Q: What chemical problem does this site on a bacterial Peptidase S24/S26A/S26B/S26C domain-containing protein pose?

A: A binder must satisfy the backbone hydrogen bonds of an exposed strand edge while covering greasy side chains flanked by charges. All structures and outcomes here are computed, not measured in any assay.

Q: The target sequence is MRVNYSYFIKNIINNKDITVFSDENTTSMNPFIVGKVKLIVSNCRMSDLKIGDICVIIFDTGELVCHRIIFCSENQIVTKGDNGLHYDWATYKKDLVGKVKKIFYDSYYLDMENSRNCLLNIIMVVLSKLKITKKQYINLYQKIKNNIIFFLQKIITKLYKKSLIN

The starting minibinder, 77 residues long, is MKDIEEKIKKYIDKNINLVVVNVDKKKKEFYIYFIFGGIGEAKEKFKSEEDLEKKLDEIFELIKKYGIKSLIIAIDD

Predicted complex (target, then binder):
Amino acid sequence: MRVNYSYFIKNIINNKDITVFSDENTTSMNPFIVGKVKLIVSNCRMSDLKIGDICVIIFDTGELVCHRIIFCSENQIVTKGDNGLHYDWATYKKDLVGKVKKIFYDSYYLDMENSRNCLLNIIMVVLSKLKITKKQYINLYQKIKNNIIFFLQKIITKLYKKSLIN
Amino acid sequence: MKDIEEKIKKYIDKNINLVVVNVDKKKKEFYIYFIFGGIGEAKEKFKSEEDLEKKLDEIFELIKKYGIKSLIIAIDD
């Protein structure tokens, strides 16, 4: 019987705050997260999460996903990549690593608990949901719409309050 | 650190999904776990906070060198 990797990893980290490093080639959170970043991730309960938060999930395969919450309840969340066309499968407590508190770039970081940034997170949920399509293939109209939304996401990203690294 | 790179080379053909580094500051040790459809592990010691930072930087460079997508570092408060 195979070991559940998410359970194994969560026991190893044992409620510690953790640092997660992302691959610079991952595009699922573009344009909000572009390139190499360092994530400070806090252990949290499902009840501590809200719509717009970014969280880290470990699947049974050991793969790590960092996506935005677009739906919350007491027992589950639904996440989506900001750049994706589809929302993720529902996530339960066992797969949740934690909530992203800070996102570090080279010269600044974003405090994801800052009230201005929390408000902008809600706007990003709205923009991200506008990219959702029921179609298997993207037509020209949808491509143009998604480019406009991507541009709006870039504008919103620039409005996040930046904190100096020091 | 040679041991860590040798283990990365051993497991890289199996596609390492995640590396987890768990630091124990009291014991001045860290444990490294390689997740690839199985679990590999290694253990290292460090002498000081400066030595720990140096060794973590070396691990980060190994992660980049071998194209490993995800790294978790867990450190006691």
């Amino acid at each position: 019987m195979r070991v559940n990797y998410s359970y194994f990893i969560k026991n190893i980290i044992n409620n510690k705050d953790i640092t997660v490093f992302s691959d610079e080639n991952t595009t699922s959170m573009n344009p909000f997260i572009v390139g190499k970043v360092k994530l400070i991730v806090s252990n949290c309960r499902m009840s501590d999460l809200k719509i717009g938060d970014i969280c880290v999930i470990i699947f049974d395969t050991g793969e790590l996903v960092c996506h935005r919450i677009i739906f919350c309840s007491e027992n589950q969340i639904v996440t989506k990549g900001d750049n994706g066309l589809h929302y993720d499968w529902a996530t339960y407590k066992k797969d949740l690593v934690g909530k992203v508190k800070k996102i570090f770039y080279d010269s600044y970081y974003l405090d994801m608990e800052n009230s201005r940034n929390c408000l902008l997170n809600i706007i990003m949920v709205v923009l991200s949901k506008l990219k959702i399509t029921k179609k298997q293939y993207i037509n020209l109209y949808q491509k143009i719409k998604n480019n406009i939304i991507f541009f709006l996401q870039k504008i919103i990203t620039k409005l996040y309050k930046k904190s100096l690294i020091n | 650190m040679k041991d860590i790179e040798e283990k990365i080379k051993k497991y890289i053909d199996k596609n390492i999904n995640l590396v987890v580094v768990n630091v124990d500051k009291k014991k001045k040790e860290f444990y490294i776990y390689f997740i690839f459809g199985g679990i590999g592990e290694a253990k290292e010691k460090f002498k000081s906070e400066e030595d720990l930072e140096k060794k973590l930087d070396e691990i980060f460079e190994l992660i980049k060198k071998y194209g490993i997508k995800s790294l978790i570092i867990a450190i006691d408060d």

Mutations are always in the binder, and the residues they touch belong to the target. The baseline is the best design so far.

Strand residue Asn17 hydrogen-bonds to the Thr61 backbone, and Tyr33, on the second strand, packs against Phe8 and Ile12. Can asparagine 17 to phenylalanine with tyrosine 33 to glutamate be regarded as beneficial?

A: No, it is predicted to be highly detrimental, with no reliable binding mode. Phenylalanine cannot supply that hydrogen bond, and glutamate probably suits the greasy helix poorly.

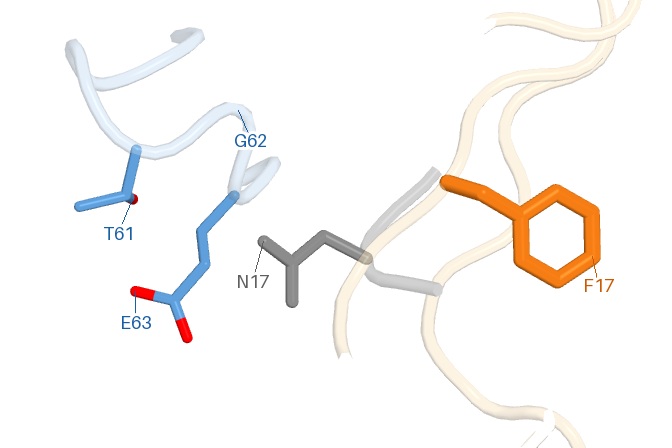
Asparagine 17 to phenylalanine, overlaid on the baseline pose near Thr61 and Gly62, with the old side chain gray, the new orange and the target blue. In every panel, a dashed line is a polar contact in that particular model; the discussion ignores those that don't recur across predictions.

Q: On the third strand, Ile39 touches Tyr5 and Phe8. On the fourth, Ile73 pairs with the Thr19 backbone and touches Phe21. Does mutating isoleucines 39 and 73 to phenylalanine strengthen binding?

A: No, predicted binding weakens, and the pose becomes uncertain. Either ring may be too bulky.

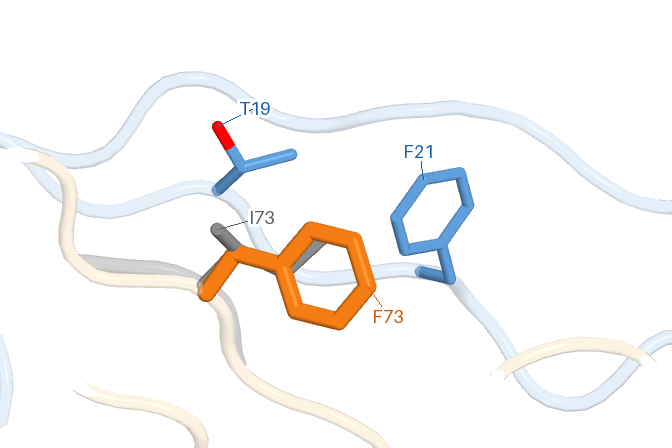
Isoleucine 73 to phenylalanine, near Thr19 and Phe21.

Q: Strand residue Val23 grazes Lys16, while Ala74, on the fourth strand, rests against it. Claim: the variant with valine 23 to isoleucine and alanine 74 to leucine binds about as well as the baseline. True or false?

A: True, as modelled. Leu74 reaches Ile18, but Ile23 has no steady partner and binder Asn22 loses its contacts, so gains and losses may cancel.

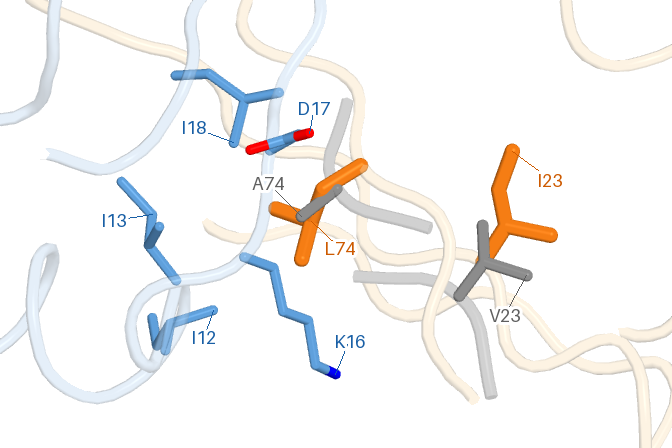
Alanine 74 to leucine and valine 23 to isoleucine, near Lys16 and Ile18.

Q: Helix residue Phe60 touches Phe21 and Lys36, and Ala74 touches Lys16. What do phenylalanine 60 to glutamate and alanine 74 to glutamine do to affinity?

A: They leave predicted affinity about unchanged. Glu60 keeps the Phe21 contact. Gln74 hydrogen-bonds to the Ile12 and Asn14 backbones and touches Ile13 and Ile18, perhaps offsetting contacts lost by binder Val20 and Asn22.

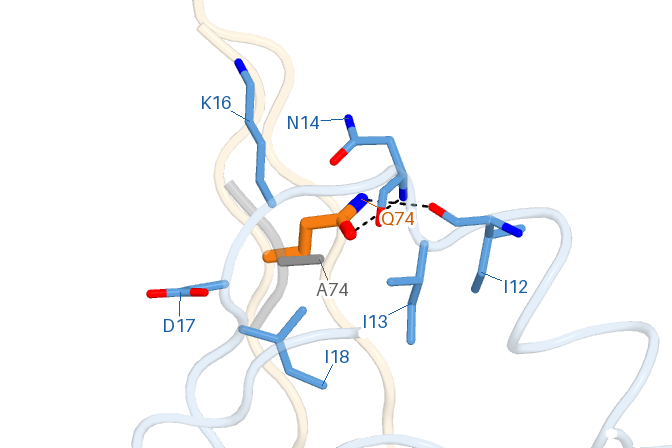
Alanine 74 to glutamine, near Ile12, Ile13, Asn14 and Ile18.

Q: Leu18, on the first strand, contacts Leu64, and loop residue Lys69 pairs with the Asp23 backbone. Is leucine 18 to valine with lysine 69 to glutamate beneficial?

A: No, it is predicted to be inconsequential. Val18 only brushes Ile9 and Gly62 but remains hydrophobic. Glu69 brings like charge near Asp23, yet keeps the backbone bond, which may matter more.

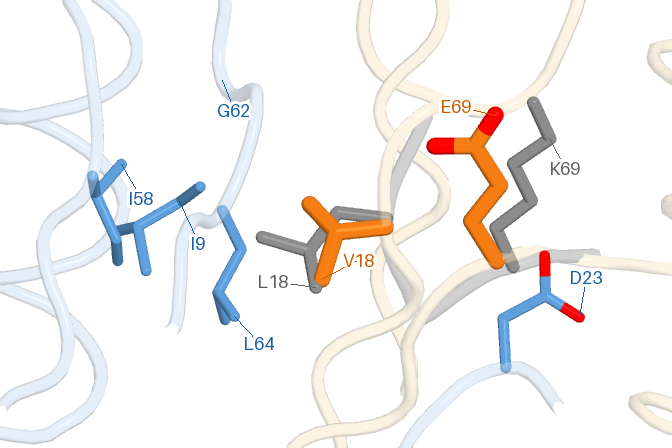
Lysine 69 to glutamate and leucine 18 to valine, near Asp23 and Leu64.

Q: Tyr33 covers Phe8 and Ile12, and strand residue Asp76 forms a salt bridge with Lys16. Do tyrosine 33 to serine and aspartate 76 to glutamate strengthen binding?

A: No, modelled binding weakens, with no dependable pose. Glutamate preserves the charge, so the missing ring is the likelier cause.

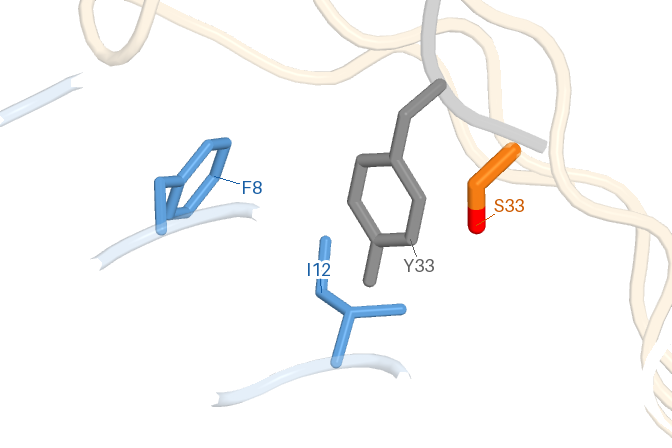
Tyrosine 33 to serine, near Phe8 and Ile12.

Q: Strand residue Ile35 touches Tyr5. Leu71, on the fourth strand, meets Phe21 through both backbone and side chain. Isoleucine 35 to glutamate with leucine 71 to phenylalanine matches the baseline: true or false?

A: False; the variant is predicted to bind far worse and has no clear pose. Burying a charge or crowding the paired strands could each be responsible.

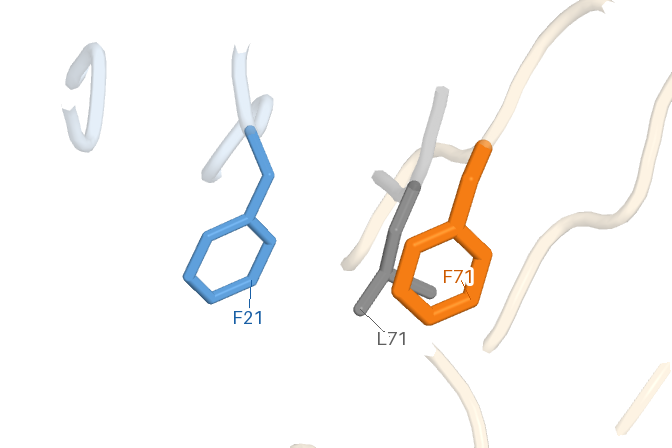
Leucine 71 to phenylalanine, near Phe21.

Q: Leu18 meets Leu64, and Ile35 meets Tyr5. Tell me what leucine 18 to lysine and isoleucine 35 to valine do to affinity.

A: They lower computed affinity sharply, leaving the pose unresolved. A charge in hydrophobic surroundings seems more disruptive than a lost methyl group, though neither is tested alone.

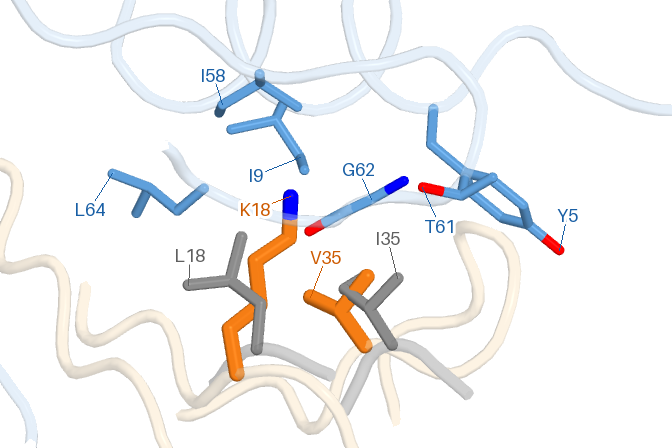
Leucine 18 to lysine and isoleucine 35 to valine, overlaid on the baseline pose near Leu64 and Tyr5.

Q: Strand residue Asn22 touches Ile12 and hydrogen-bonds to Lys16, while Gly40, on the third strand, has no lasting partner. Is asparagine 22 to lysine with glycine 40 to alanine beneficial?

A: Yes, in the prediction, and this variant becomes the baseline. Lys22 keeps Ile12 without the Lys16 bond, and binder Lys64 no longer sits close to the like-charged target Lys36. Ala40 makes no steady contact but might stabilize its strand.

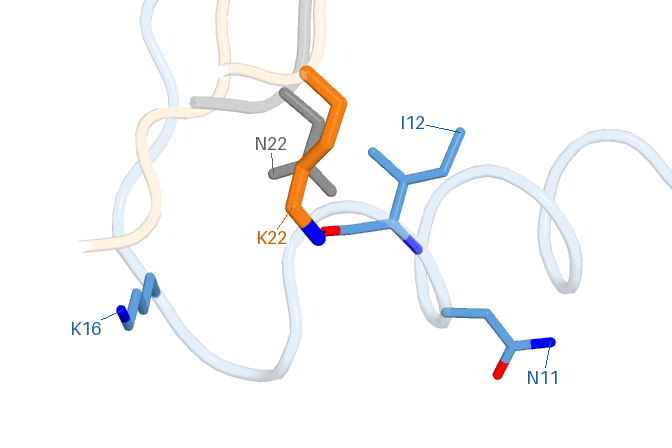
Asparagine 22 to lysine, near Ile12 and Lys16.

Q: Leu18 touches Leu64, and loop residue Gly37 hydrogen-bonds to Tyr5 through its backbone. Do leucine 18 to asparagine and glycine 37 to serine strengthen binding?

A: No, predicted binding is much weaker. Asn18 bonds to the Gly62 backbone, and Ser37 only skims Tyr5, which bonds to binder Phe36 instead. These polar contacts apparently cannot compensate for lost packing or an altered loop.

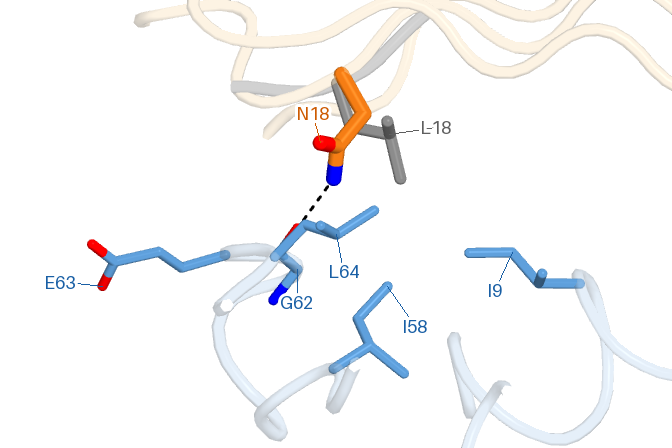
Leucine 18 to asparagine, near Gly62 and Leu64.

Q: Ile39 now touches Val3, Tyr5 and Phe8, and Phe60 touches Phe21 and Lys36. Isoleucine 39 to phenylalanine with phenylalanine 60 to asparagine equals the baseline: true or false?

A: False; modelled binding is worse. Phe39 retains only Phe8, Asn60 trades its packing for a hydrogen bond to Lys36, and binder Lys69 loses its backbone bond. Reduced hydrophobic coverage is a plausible cause.

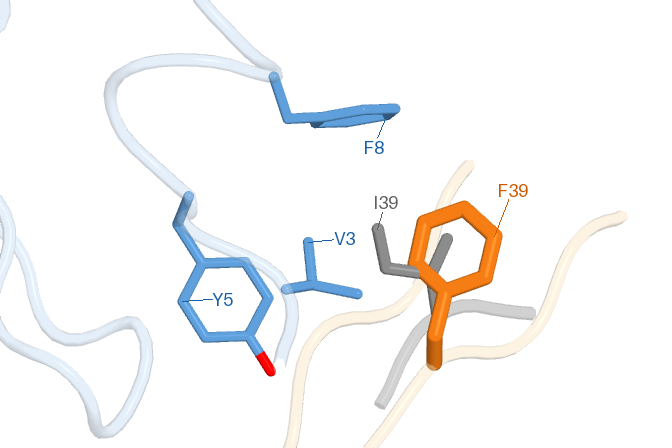
Isoleucine 39 to phenylalanine, near Val3, Tyr5 and Phe8.

Q: Ile39 has those same three partners, and Leu71 lies against Phe21. What do isoleucine 39 to leucine and leucine 71 to lysine do to affinity?

A: Predicted affinity drops steeply, and no convincing pose emerges. Lysine may put charge into the strand junction, and leucine may miss isoleucine's fit.

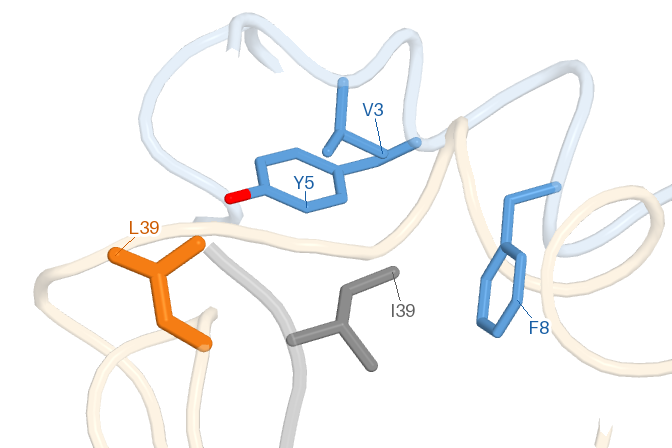
Isoleucine 39 to leucine, overlaid on the baseline pose near Val3, Tyr5 and Phe8.

Q: Helix residue Lys64 grazes Lys36, and Lys69 pairs with Asp23. Is lysine 64 to histidine with lysine 69 to glutamine beneficial?

A: No, the prediction is that it is probably detrimental. Both contacts persist, so they offer no explanation.

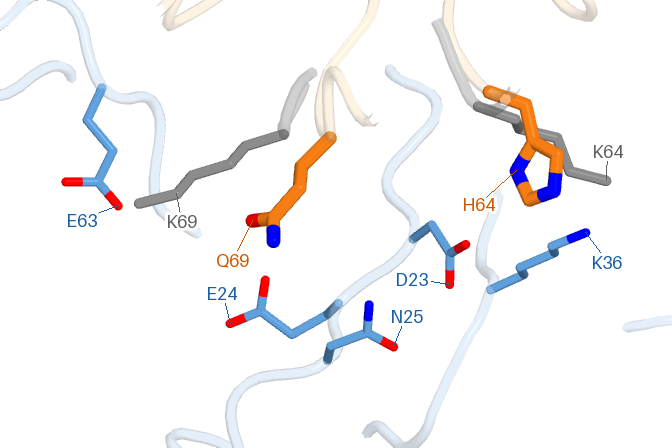
Lysine 69 to glutamine and lysine 64 to histidine, near Asp23 and Lys36.

Q: Leu18 contacts Leu64, and Tyr33 contacts Phe8 and Ile12. Do leucine 18 to phenylalanine and tyrosine 33 to valine strengthen binding?

A: No, computed binding is far weaker, without a trustworthy pose. Both replacements are hydrophobic, suggesting that shape matters too.

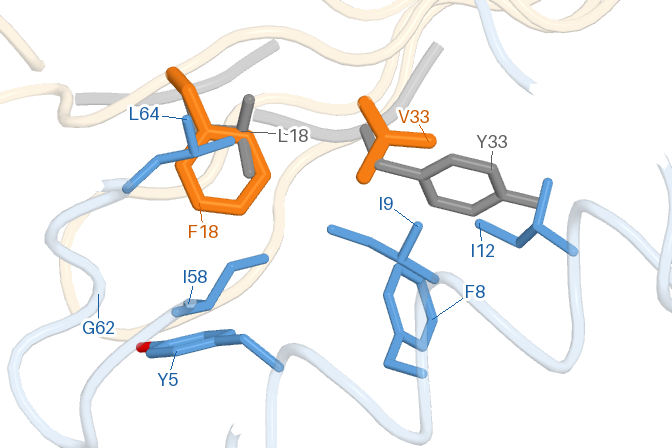
Leucine 18 to phenylalanine and tyrosine 33 to valine, near Leu64, Phe8 and Ile12.

Q: Tyr33 has the same partners, and loop residue Gly38 bonds to Tyr5 through its backbone. Tyrosine 33 to phenylalanine with glycine 38 to alanine matches the baseline: true or false?

A: False; it is expected to bind worse, although both positions keep their contacts. The missing hydroxyl or a strained loop might be the cause.

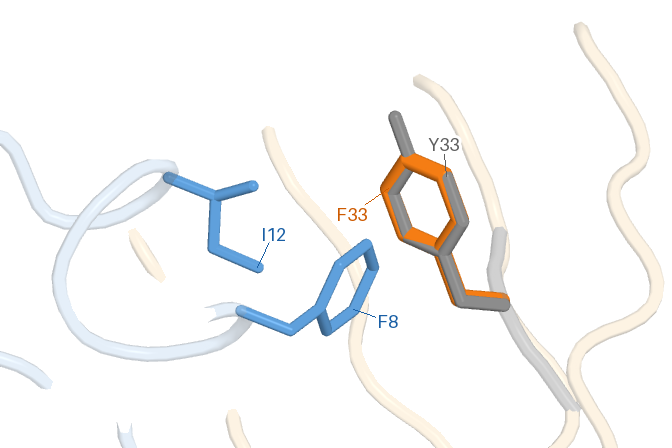
Tyrosine 33 to phenylalanine, near Phe8 and Ile12.

Q: Lys22 touches Ile12, and Phe60 touches Phe21 and Lys36. Tell me what lysine 22 to glutamine and phenylalanine 60 to lysine do to affinity.

A: They greatly lower modelled affinity, and the pose is uncertain. Lys60 may repel target Lys36, which would fit the earlier tolerance of glutamate there.

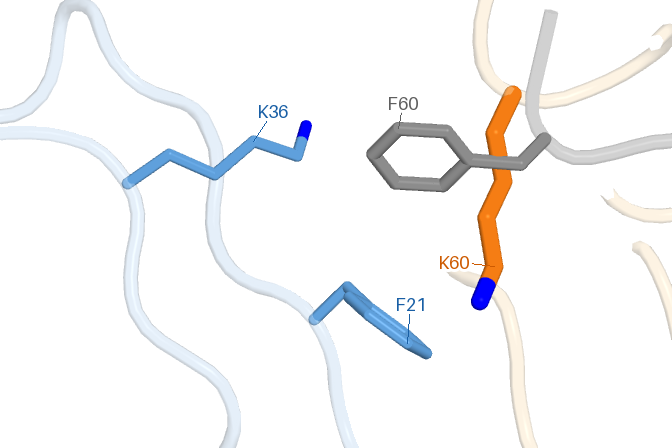
Phenylalanine 60 to lysine, overlaid on the baseline pose near Phe21 and Lys36.

Q: Strand residue Phe30 has no steady contact, and Ala74 now just brushes Ile12, Ile13 and Ile18. Is phenylalanine 30 to leucine with alanine 74 to valine beneficial?

A: Yes, it is predicted to be, and both mutations join the baseline. Val74 nestles against Ile13, Lys16 and Ile18. Compact, strand-favoring valine may fit better than leucine or glutamine, though Leu30, still without a partner, could help indirectly.

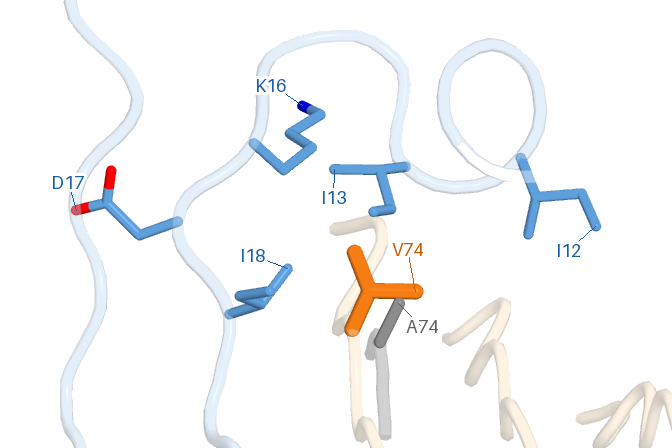
Alanine 74 to valine, near Ile13, Lys16 and Ile18.

Q: Phe60 now touches only Phe21, and its helix neighbor Ile63 has no regular partner. Do phenylalanine 60 to leucine and isoleucine 63 to valine strengthen binding?

A: Yes, predicted binding strengthens, and both are kept. Leu60 retains Phe21, Val63 stays out of steady contact, and binder Lys22 loses a bond to the Ile12 backbone. The contacts do not explain the gain.

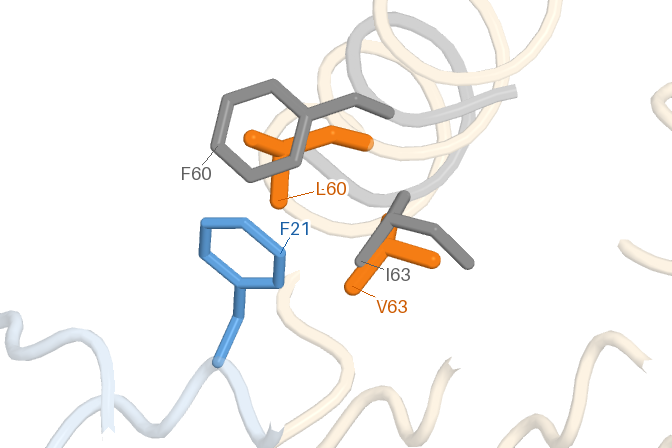
Phenylalanine 60 to leucine and isoleucine 63 to valine, near Phe21.

Q: Which design is best overall?

A: That variant, with a confidently modelled interface and far better predicted binding than the start. It carries Lys22, Leu30, Ala40, Leu60, Val63 and Val74, and its sequence is MKDIEEKIKKYIDKNINLVVVKVDKKKKELYIYFIFGGIAEAKEKFKSEEDLEKKLDEILELVKKYGIKSLIIVIDD

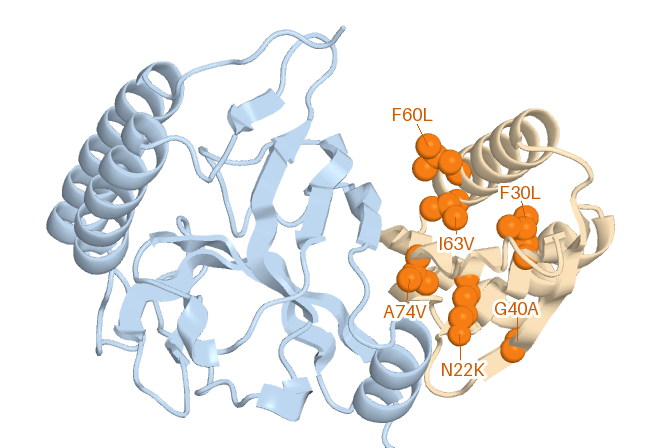
The final complex, with the target pale blue, the binder pale orange and the changed side chains as orange spheres.

Q: What does this target want from a binder?

A: The predictions favor backbone pairing of binder positions 69, 71 and 73 with target Asp23, Phe21 and Thr19. They favor aliphatic side chains around that junction: binder Leu60, Leu71 and Ile73 on target Phe21, Ile72 on Ile18 and Leu64, and Val74 on Ile18. Against the target helix, they favor binder Lys22, Tyr33, Ile35 and Ile39, with glycines in the loop by target Tyr5.

Mutations come in pairs, so individual blame is uncertain. Still, the predictions argue against replacing binder Tyr33, putting anything polar or aromatic at 18, adding rings at 39, 71 or 73, and placing charge at 35 or 71 or lysine at 60.